# Swapping nanobody residues against an ArnR1-like domain

The target is the ArnR1-like winged helix-turn-helix domain-containing protein from Orenia metallireducens.

Target sequence: MNSFTSTFSSINESKILKCLYFSYQPNYIYRMKEKGFNKIDLLRTLEKALEHGLVQIDLHEYNSDKNIVCLTSKGKRYVESMLKDNVV

Starting nanobody, numbered sequentially along the chain: EVQLVESGGGLVQAGGSLRLSCAASGFTLSRATNYWYRQAPGKEREWVAAITKVGIIDYADSVKGRFTISRDNSKNTVYLQMNSLKPEDTAVYYCNVQRFYADGSEVNYWGQGTQVTVSS

Co-folded model of the target and the binder:
Amino acid sequence: MNSFTSTFSSINESKILKCLYFSYQPNYIYRMKEKGFNKIDLLRTLEKALEHGLVQIDLHEYNSDKNIVCLTSKGKRYVESMLKDNVV
Amino acid sequence: EVQLVESGGGLVQAGGSLRLSCAASGFTLSRATNYWYRQAPGKEREWVAAITKVGIIDYADSVKGRFTISRDNSKNTVYLQMNSLKPEDTAVYYCNVQRFYADGSEVNYWGQGTQVTVSS
Repeated sequence: MNSFTSTFSSINESKILKCLYFSYQPNYIYRMKEKGFNKIDLLRTLEKALEHGLVQIDLHEYNSDKNIVCLTSKGKRYVESMLKDNVV
Repeated sequence: EVQLVESGGGLVQAGGSLRLSCAASGFTLSRATNYWYRQAPGKEREWVAAITKVGIIDYADSVKGRFTISRDNSKNTVYLQMNSLKPEDTAVYYCNVQRFYADGSEVNYWGQGTQVTVSS
């Protein structure tokens, strides 16, 4: 079993979370898809963030690209901690 | 015990259609991201389509507009509707699921695959 030392350690995961932090709200999924992230990295990071309670997703009735994604209070604090560690 | 069983593969002429199914047991598909991958002889396995637990869908550029992923949670099954098939779609198609847990652990399960052959 591998160590559980970091939840969002990759550069791409960090970039996606930071993008959520600075995004205009409401932030539709289609806007995240337009940012040029690797498609798998985006989906994986969003699902992982959802499982850890860092994001919430407000579901559109019939078009998942119009789902709205935002950081939770926990997610905002997590990204803010990440930004402080980037002082160097 | 987690099992993923793909079905629906076969031989079809170019321009034809097939619908693949991936039925899961021992695992609830709606709690995970569900993927289709494919692997042609002598090539690397490549991603085809994904549907997340909240229904976000995306496709590889090579299949977008021709393939449709869907999920029936009541049957614990993921589908891949493949239309306008081309000889280059010939491959073994694999169902894959990934799930993340709050404790930081992850699981990744693969099916055995189903052969799709598209003749010209």

All structures and outcomes here are computed rather than measured, and real binding may differ.

## Round 1: G55E, D58E, Y59S, G104L

Q: Should G55E, D58E, Y59S and G104L together be considered a gain-of-binding variant?

A: No, it is predicted to lose binding heavily. In the starting binder's CDR2, Asp58 forms a salt bridge with target Lys39, while the backbones of Gly55 and Tyr59 hydrogen-bond to target Ser64 and Lys39, respectively. The variant has no reliable placement, and no single swap can be blamed.

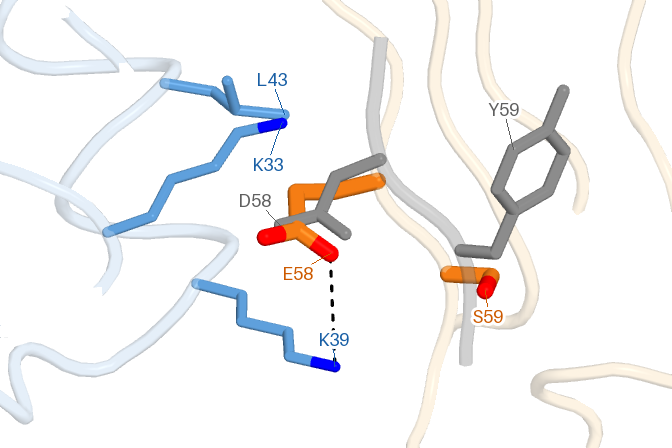
D58E and Y59S, with old side chains gray, new ones orange, and target Lys33, Lys39 and Leu43 blue. Each close-up shows one of several predicted models, with close polar atoms joined by dashes; the text counts only contacts that most of the models share.

## Round 2: E106R

Q: Relative to the best design so far, is E106R a tighter or a looser binder?

A: Much looser, by prediction. Binder Glu106, in CDR3, pairs with target Arg44 and Lys48. Arginine puts a positive charge beside them, and repulsion may explain why no convincing complex emerges.

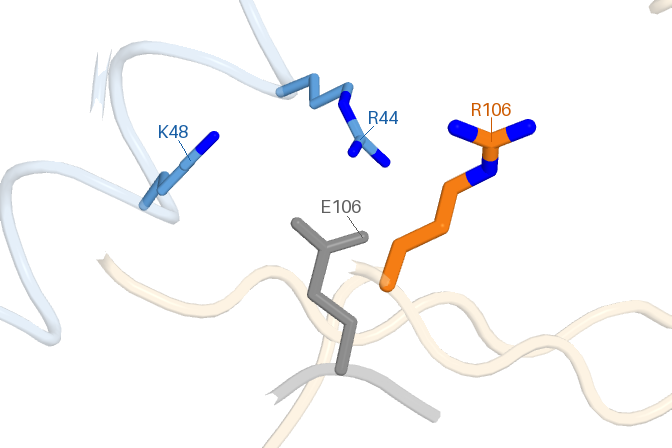
E106R laid onto the earlier pose, beside target Arg44 and Lys48.

## Round 3: G55F, Y59L, A102F, D103F

Q: Are G55F, Y59L, A102F and D103F likely to strengthen binding?

A: No, they are expected to weaken it greatly. Binder Ala102 only grazes target Glu51 and His52, as binder Asp103 does target Phe4. The phenylalanines may be too bulky for these loops, but the variant's position is too uncertain to tell.

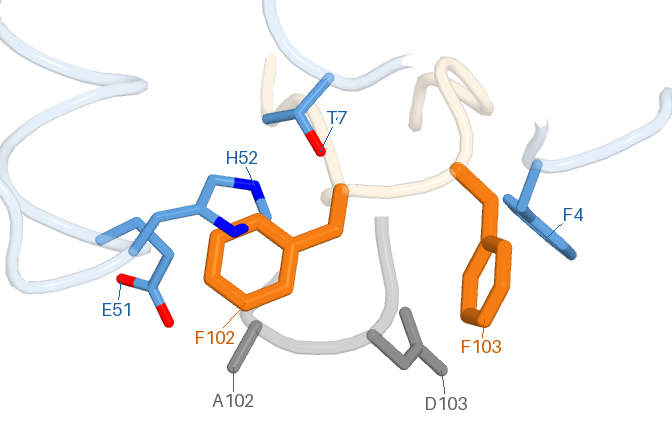
A102F and D103F laid onto the earlier pose, near target Phe4, Thr7, Glu51 and His52.

## Round 4: Y101R

Q: How would you describe the impact of Y101R on binding?

A: Strongly negative, as modelled. Binder Tyr101 merely brushes target Glu51 and His52, yet arginine leaves no dependable pose. The contacts do not explain this; perhaps the ring supports CDR3's shape.

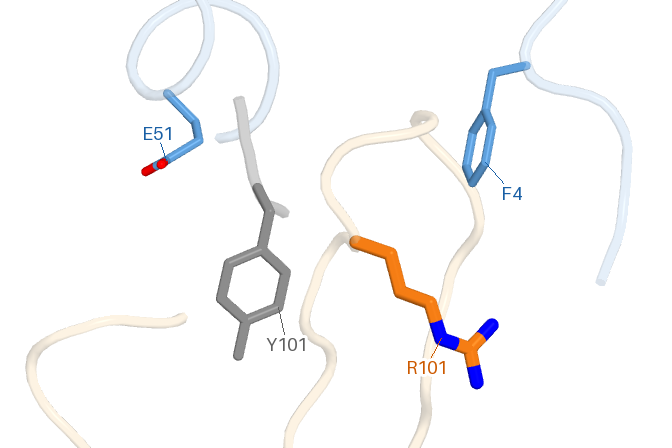
Y101R laid onto the earlier pose, near target Phe4 and Glu51.

## Round 5: D58T

Q: Should D58T be considered a gain-of-binding variant?

A: No, a large loss is predicted. Binder Asp58 rests against target Lys39 and pairs with its charge. Neutral threonine cannot form that salt bridge, which may be why the nanobody finds no clear position.

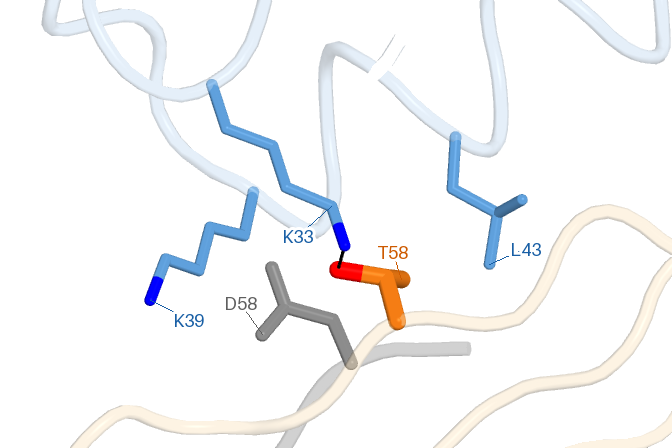
D58T beside target Lys33, Lys39 and Leu43.

## Round 6: T52I, K53H, V54I, E106D

Q: Do T52I, K53H, V54I and E106D make a tighter or a looser binder?

A: Looser, in the prediction. Binder Ile52 still meets target Leu43, and Ile54 reaches target Leu50 and Ile57 as well as Leu59. However, binder His53 lacks lysine's salt bridge to target Glu51, and the shorter Asp106 loses those to target Arg44 and Lys48. The lost charge pairs may outweigh the added packing.

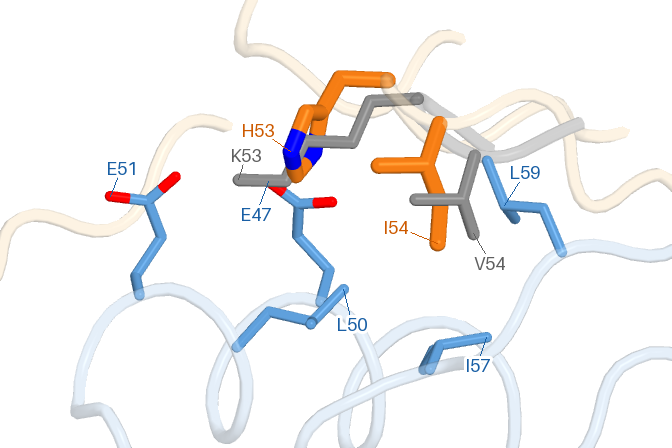
K53H and V54I among target Glu47, Leu50, Glu51, Ile57 and Leu59.

## Round 7: Y101L, A102G, E106F

Q: Are Y101L, A102G and E106F likely to strengthen binding?

A: No, computed binding is far weaker, with no trustworthy pose. Phenylalanine cannot reproduce binder Glu106's salt bridges to target Arg44 and Lys48, and the other swaps may also unsettle CDR3.

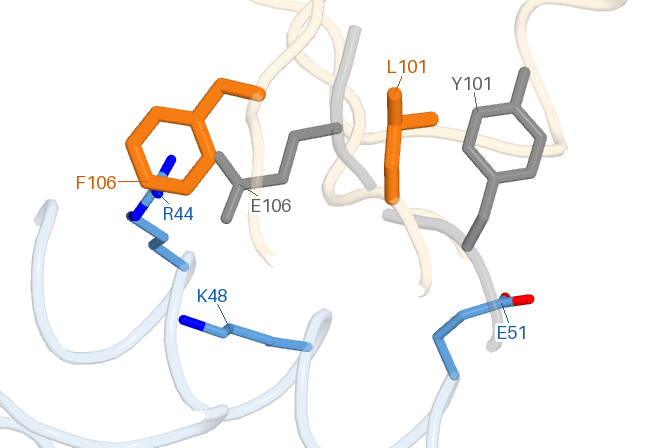
E106F and Y101L laid onto the earlier pose, near target Arg44, Lys48 and Glu51.

## Round 8: T52M, D103M, E106Y

Q: What is the impact of T52M, D103M and E106Y on binding?

A: Negative, the model suggests. The nanobody shifts, and its residue 106 trades salt bridges for packing and a backbone hydrogen bond with target Thr5. Binder Met52 spreads across target Leu43, Leu46 and Glu47, but binder Lys53 and Ile56 lose packing. New hydrogen bonds to target Arg44 and Glu47 apparently fail to compensate.

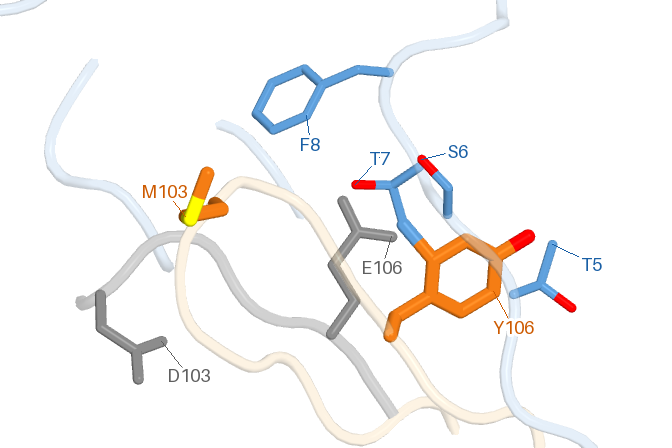
E106Y and D103M near target Thr5, Ser6, Thr7 and Phe8, with the old binder laid onto the new pose.

## Round 9: A102S

Q: Should A102S be considered a gain-of-binding variant?

A: Yes, it is predicted to gain binding. Where alanine hardly reaches target Glu51 and His52, binder Ser102 makes hydrogen bonds involving backbone atoms with both. A small polar residue seems to suit this helix end. A102S is carried forward into the best design so far.

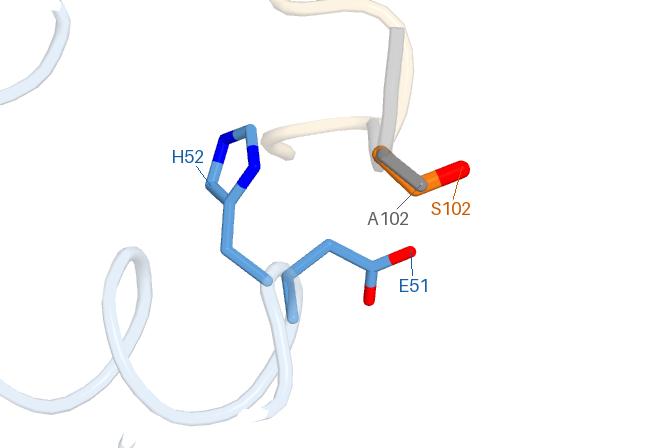
A102S beside target Glu51 and His52.

## Round 10: T52K, F100V, E106Q

Q: Against the best design so far, do T52K, F100V and E106Q tighten or loosen binding?

A: They loosen predicted binding sharply, leaving the pose unresolved. Binder Phe100 lies across target Arg44, Glu47, Lys48 and Glu51, a surface valine probably cannot cover. Binder Lys52 would also bring charge against target Leu43. These effects cannot be separated from E106Q's.

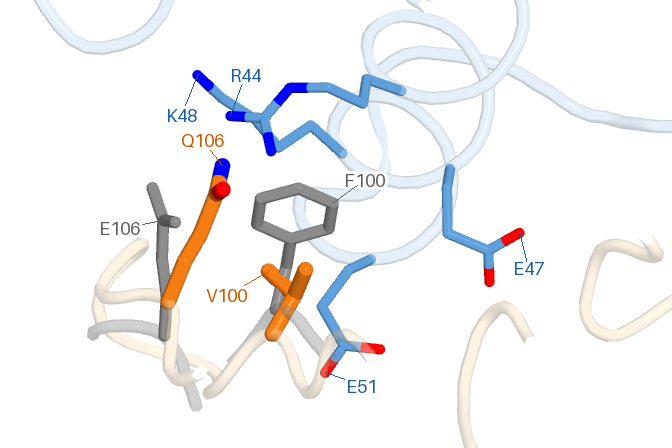
F100V and E106Q laid onto the earlier pose, near target Arg44, Glu47, Lys48 and Glu51.

## Round 11: T33V, Q98Y, S102T

Q: Are T33V, Q98Y and S102T likely to strengthen binding?

A: No, much weaker binding is expected. Binder Gln98 hydrogen-bonds to target Arg44, and Ser102 to target Glu51 and His52. Larger replacements could disturb both sites, though there is no credible structure to confirm it.

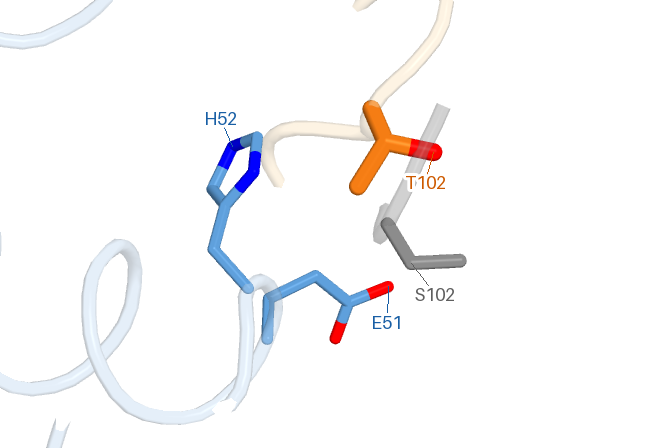
S102T beside target Glu51 and His52.

## Round 12: T52A, Y101E, S102A, G104P

Q: How would you describe the impact of T52A, Y101E, S102A and G104P?

A: Severely negative for modelled binding, with no settled placement. The swaps trim binder Thr52 where it meets target Leu43, remove binder Tyr101's ring, undo A102S and constrain CDR3 with proline. Any of these might contribute.

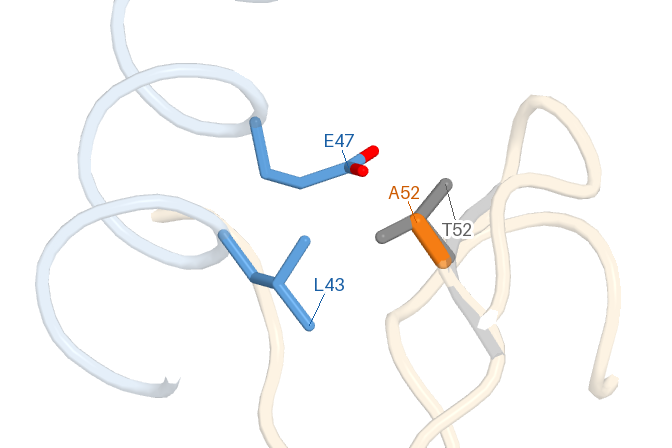
T52A laid onto the earlier pose, beside target Leu43 and Glu47.

## Round 13: T33S, I57M, G104N

Q: Do T33S, I57M and G104N make a gain-of-binding variant?

A: Yes, computed binding improves. Binder Ser33, in CDR1, turns a faint contact with target Glu47 into a hydrogen bond. Binder Asn104 lies against target Thr7 and hydrogen-bonds to it, while Met57 keeps the backbone bond to target Lys33. The new polar contacts plausibly help, though no swap is isolated. All three are kept.

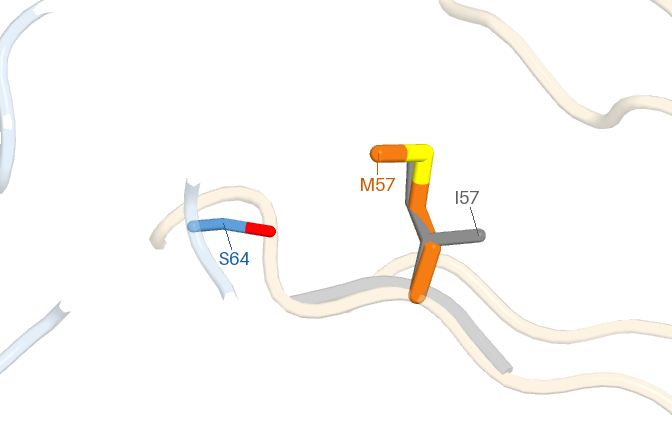
I57M near target Ser64.

## Round 14: Y59F

Q: Is the Y59F variant a tighter or a looser binder?

A: Neither; predicted affinity roughly matches the best design so far. Binder Phe59 retains the backbone hydrogen bond to target Lys39, so the hydroxyl appears dispensable, although binder Asn104 loses its packing against target Thr7. The swap is not kept.

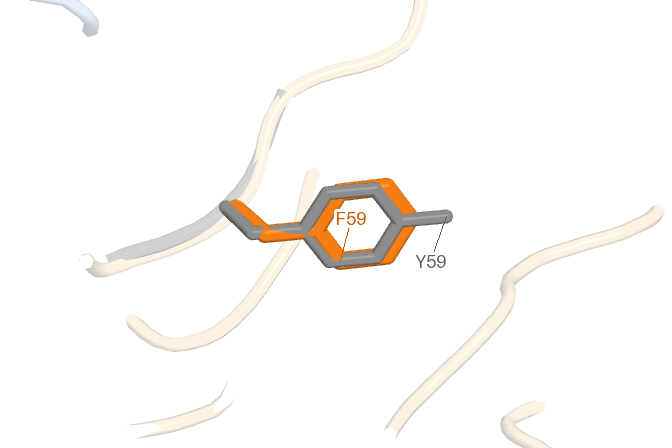
Y59F, with no target residue close enough to draw.

## Round 15: S33T, T52I, K53S, Q98D

Q: Are S33T, T52I, K53S and Q98D likely to strengthen binding?

A: Yes, stronger binding is predicted. Binder Asp98 replaces a hydrogen bond to target Arg44 with a salt bridge. Binder Ser53 adds a hydrogen bond to target Glu47, Thr33 keeps one, and Ile52 retains the packing against target Leu43 and Glu47. The salt bridge to target Glu51 passes from binder Lys53 to Arg31.

Elsewhere, binder Val54 and Ile56 gain hydrophobic contacts, while others disappear, including binder Gly55's bond to target Ser64. Better polar pairing along the target helix may explain the gain, but credit belongs to the group. All four are carried forward.

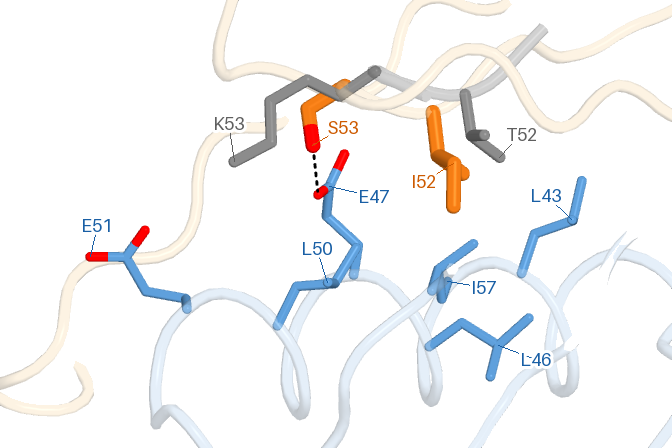
T52I and K53S among target Leu43, Leu46, Glu47, Leu50, Glu51 and Ile57.

## Round 16: I52N

Q: How would you describe the impact of I52N on binding?

A: Very negative, by prediction. Binder Ile52 sits against target Leu43 and Glu47, and asparagine yields no reliable complex. The site probably needs nonpolar surface, which even threonine's methyl group supplies but an amide does not. Isoleucine stays.

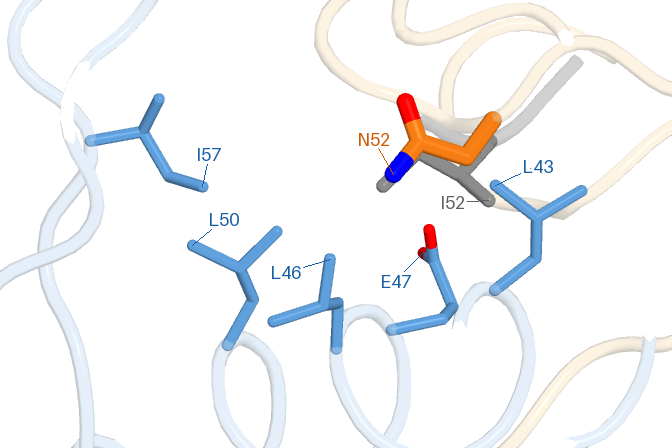
I52N among target Leu43, Leu46, Glu47, Leu50 and Ile57.

## The resulting design: T52I, K53S, I57M, Q98D, A102S, G104N

The overall best comes from round 15 and is predicted to bind far better than the start, in a confidently modelled complex. Binder position 33 is back to threonine.

Final sequence: EVQLVESGGGLVQAGGSLRLSCAASGFTLSRATNYWYRQAPGKEREWVAAIISVGIMDYADSVKGRFTISRDNSKNTVYLQMNSLKPEDTAVYYCNVDRFYSDNSEVNYWGQGTQVTVSS

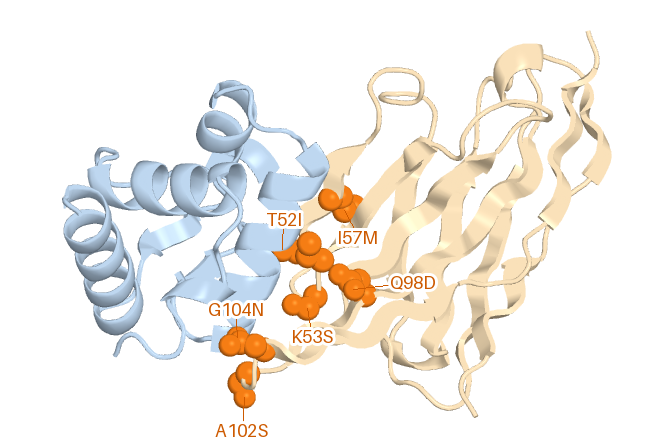
The whole final complex, with the target pale blue, the binder pale orange and side chains that differ from the start as orange spheres.

## What this target wants from a binder

The predictions favor complementary charges: binder Asp58 and Asp61 facing target Lys39, binder Asp98 and Glu106 facing target Arg44, and binder Arg31 and Arg99 facing target Glu51.

They also favor nonpolar packing, with binder Trp47 on target Lys39 and Ile40, Ile52 on target Leu43, Val54 and Ile56 around target Ile57, and Phe100 across target Arg44, Glu47 and Lys48. Small polar binder residues supply hydrogen bonds: Thr33 and Ser53 to target Glu47, Ser102 to target Glu51, and Asn104 to target Thr7 and His52.

The clearest swaps to avoid, each predicted to be damaging alone, are D58T and E106R, which remove or reverse a paired charge, I52N, which makes a packing site polar, and Y101R, despite that position's slight contact. Combinations adding bulky aromatics to CDR3 also fare poorly, though their individual effects remain unknown.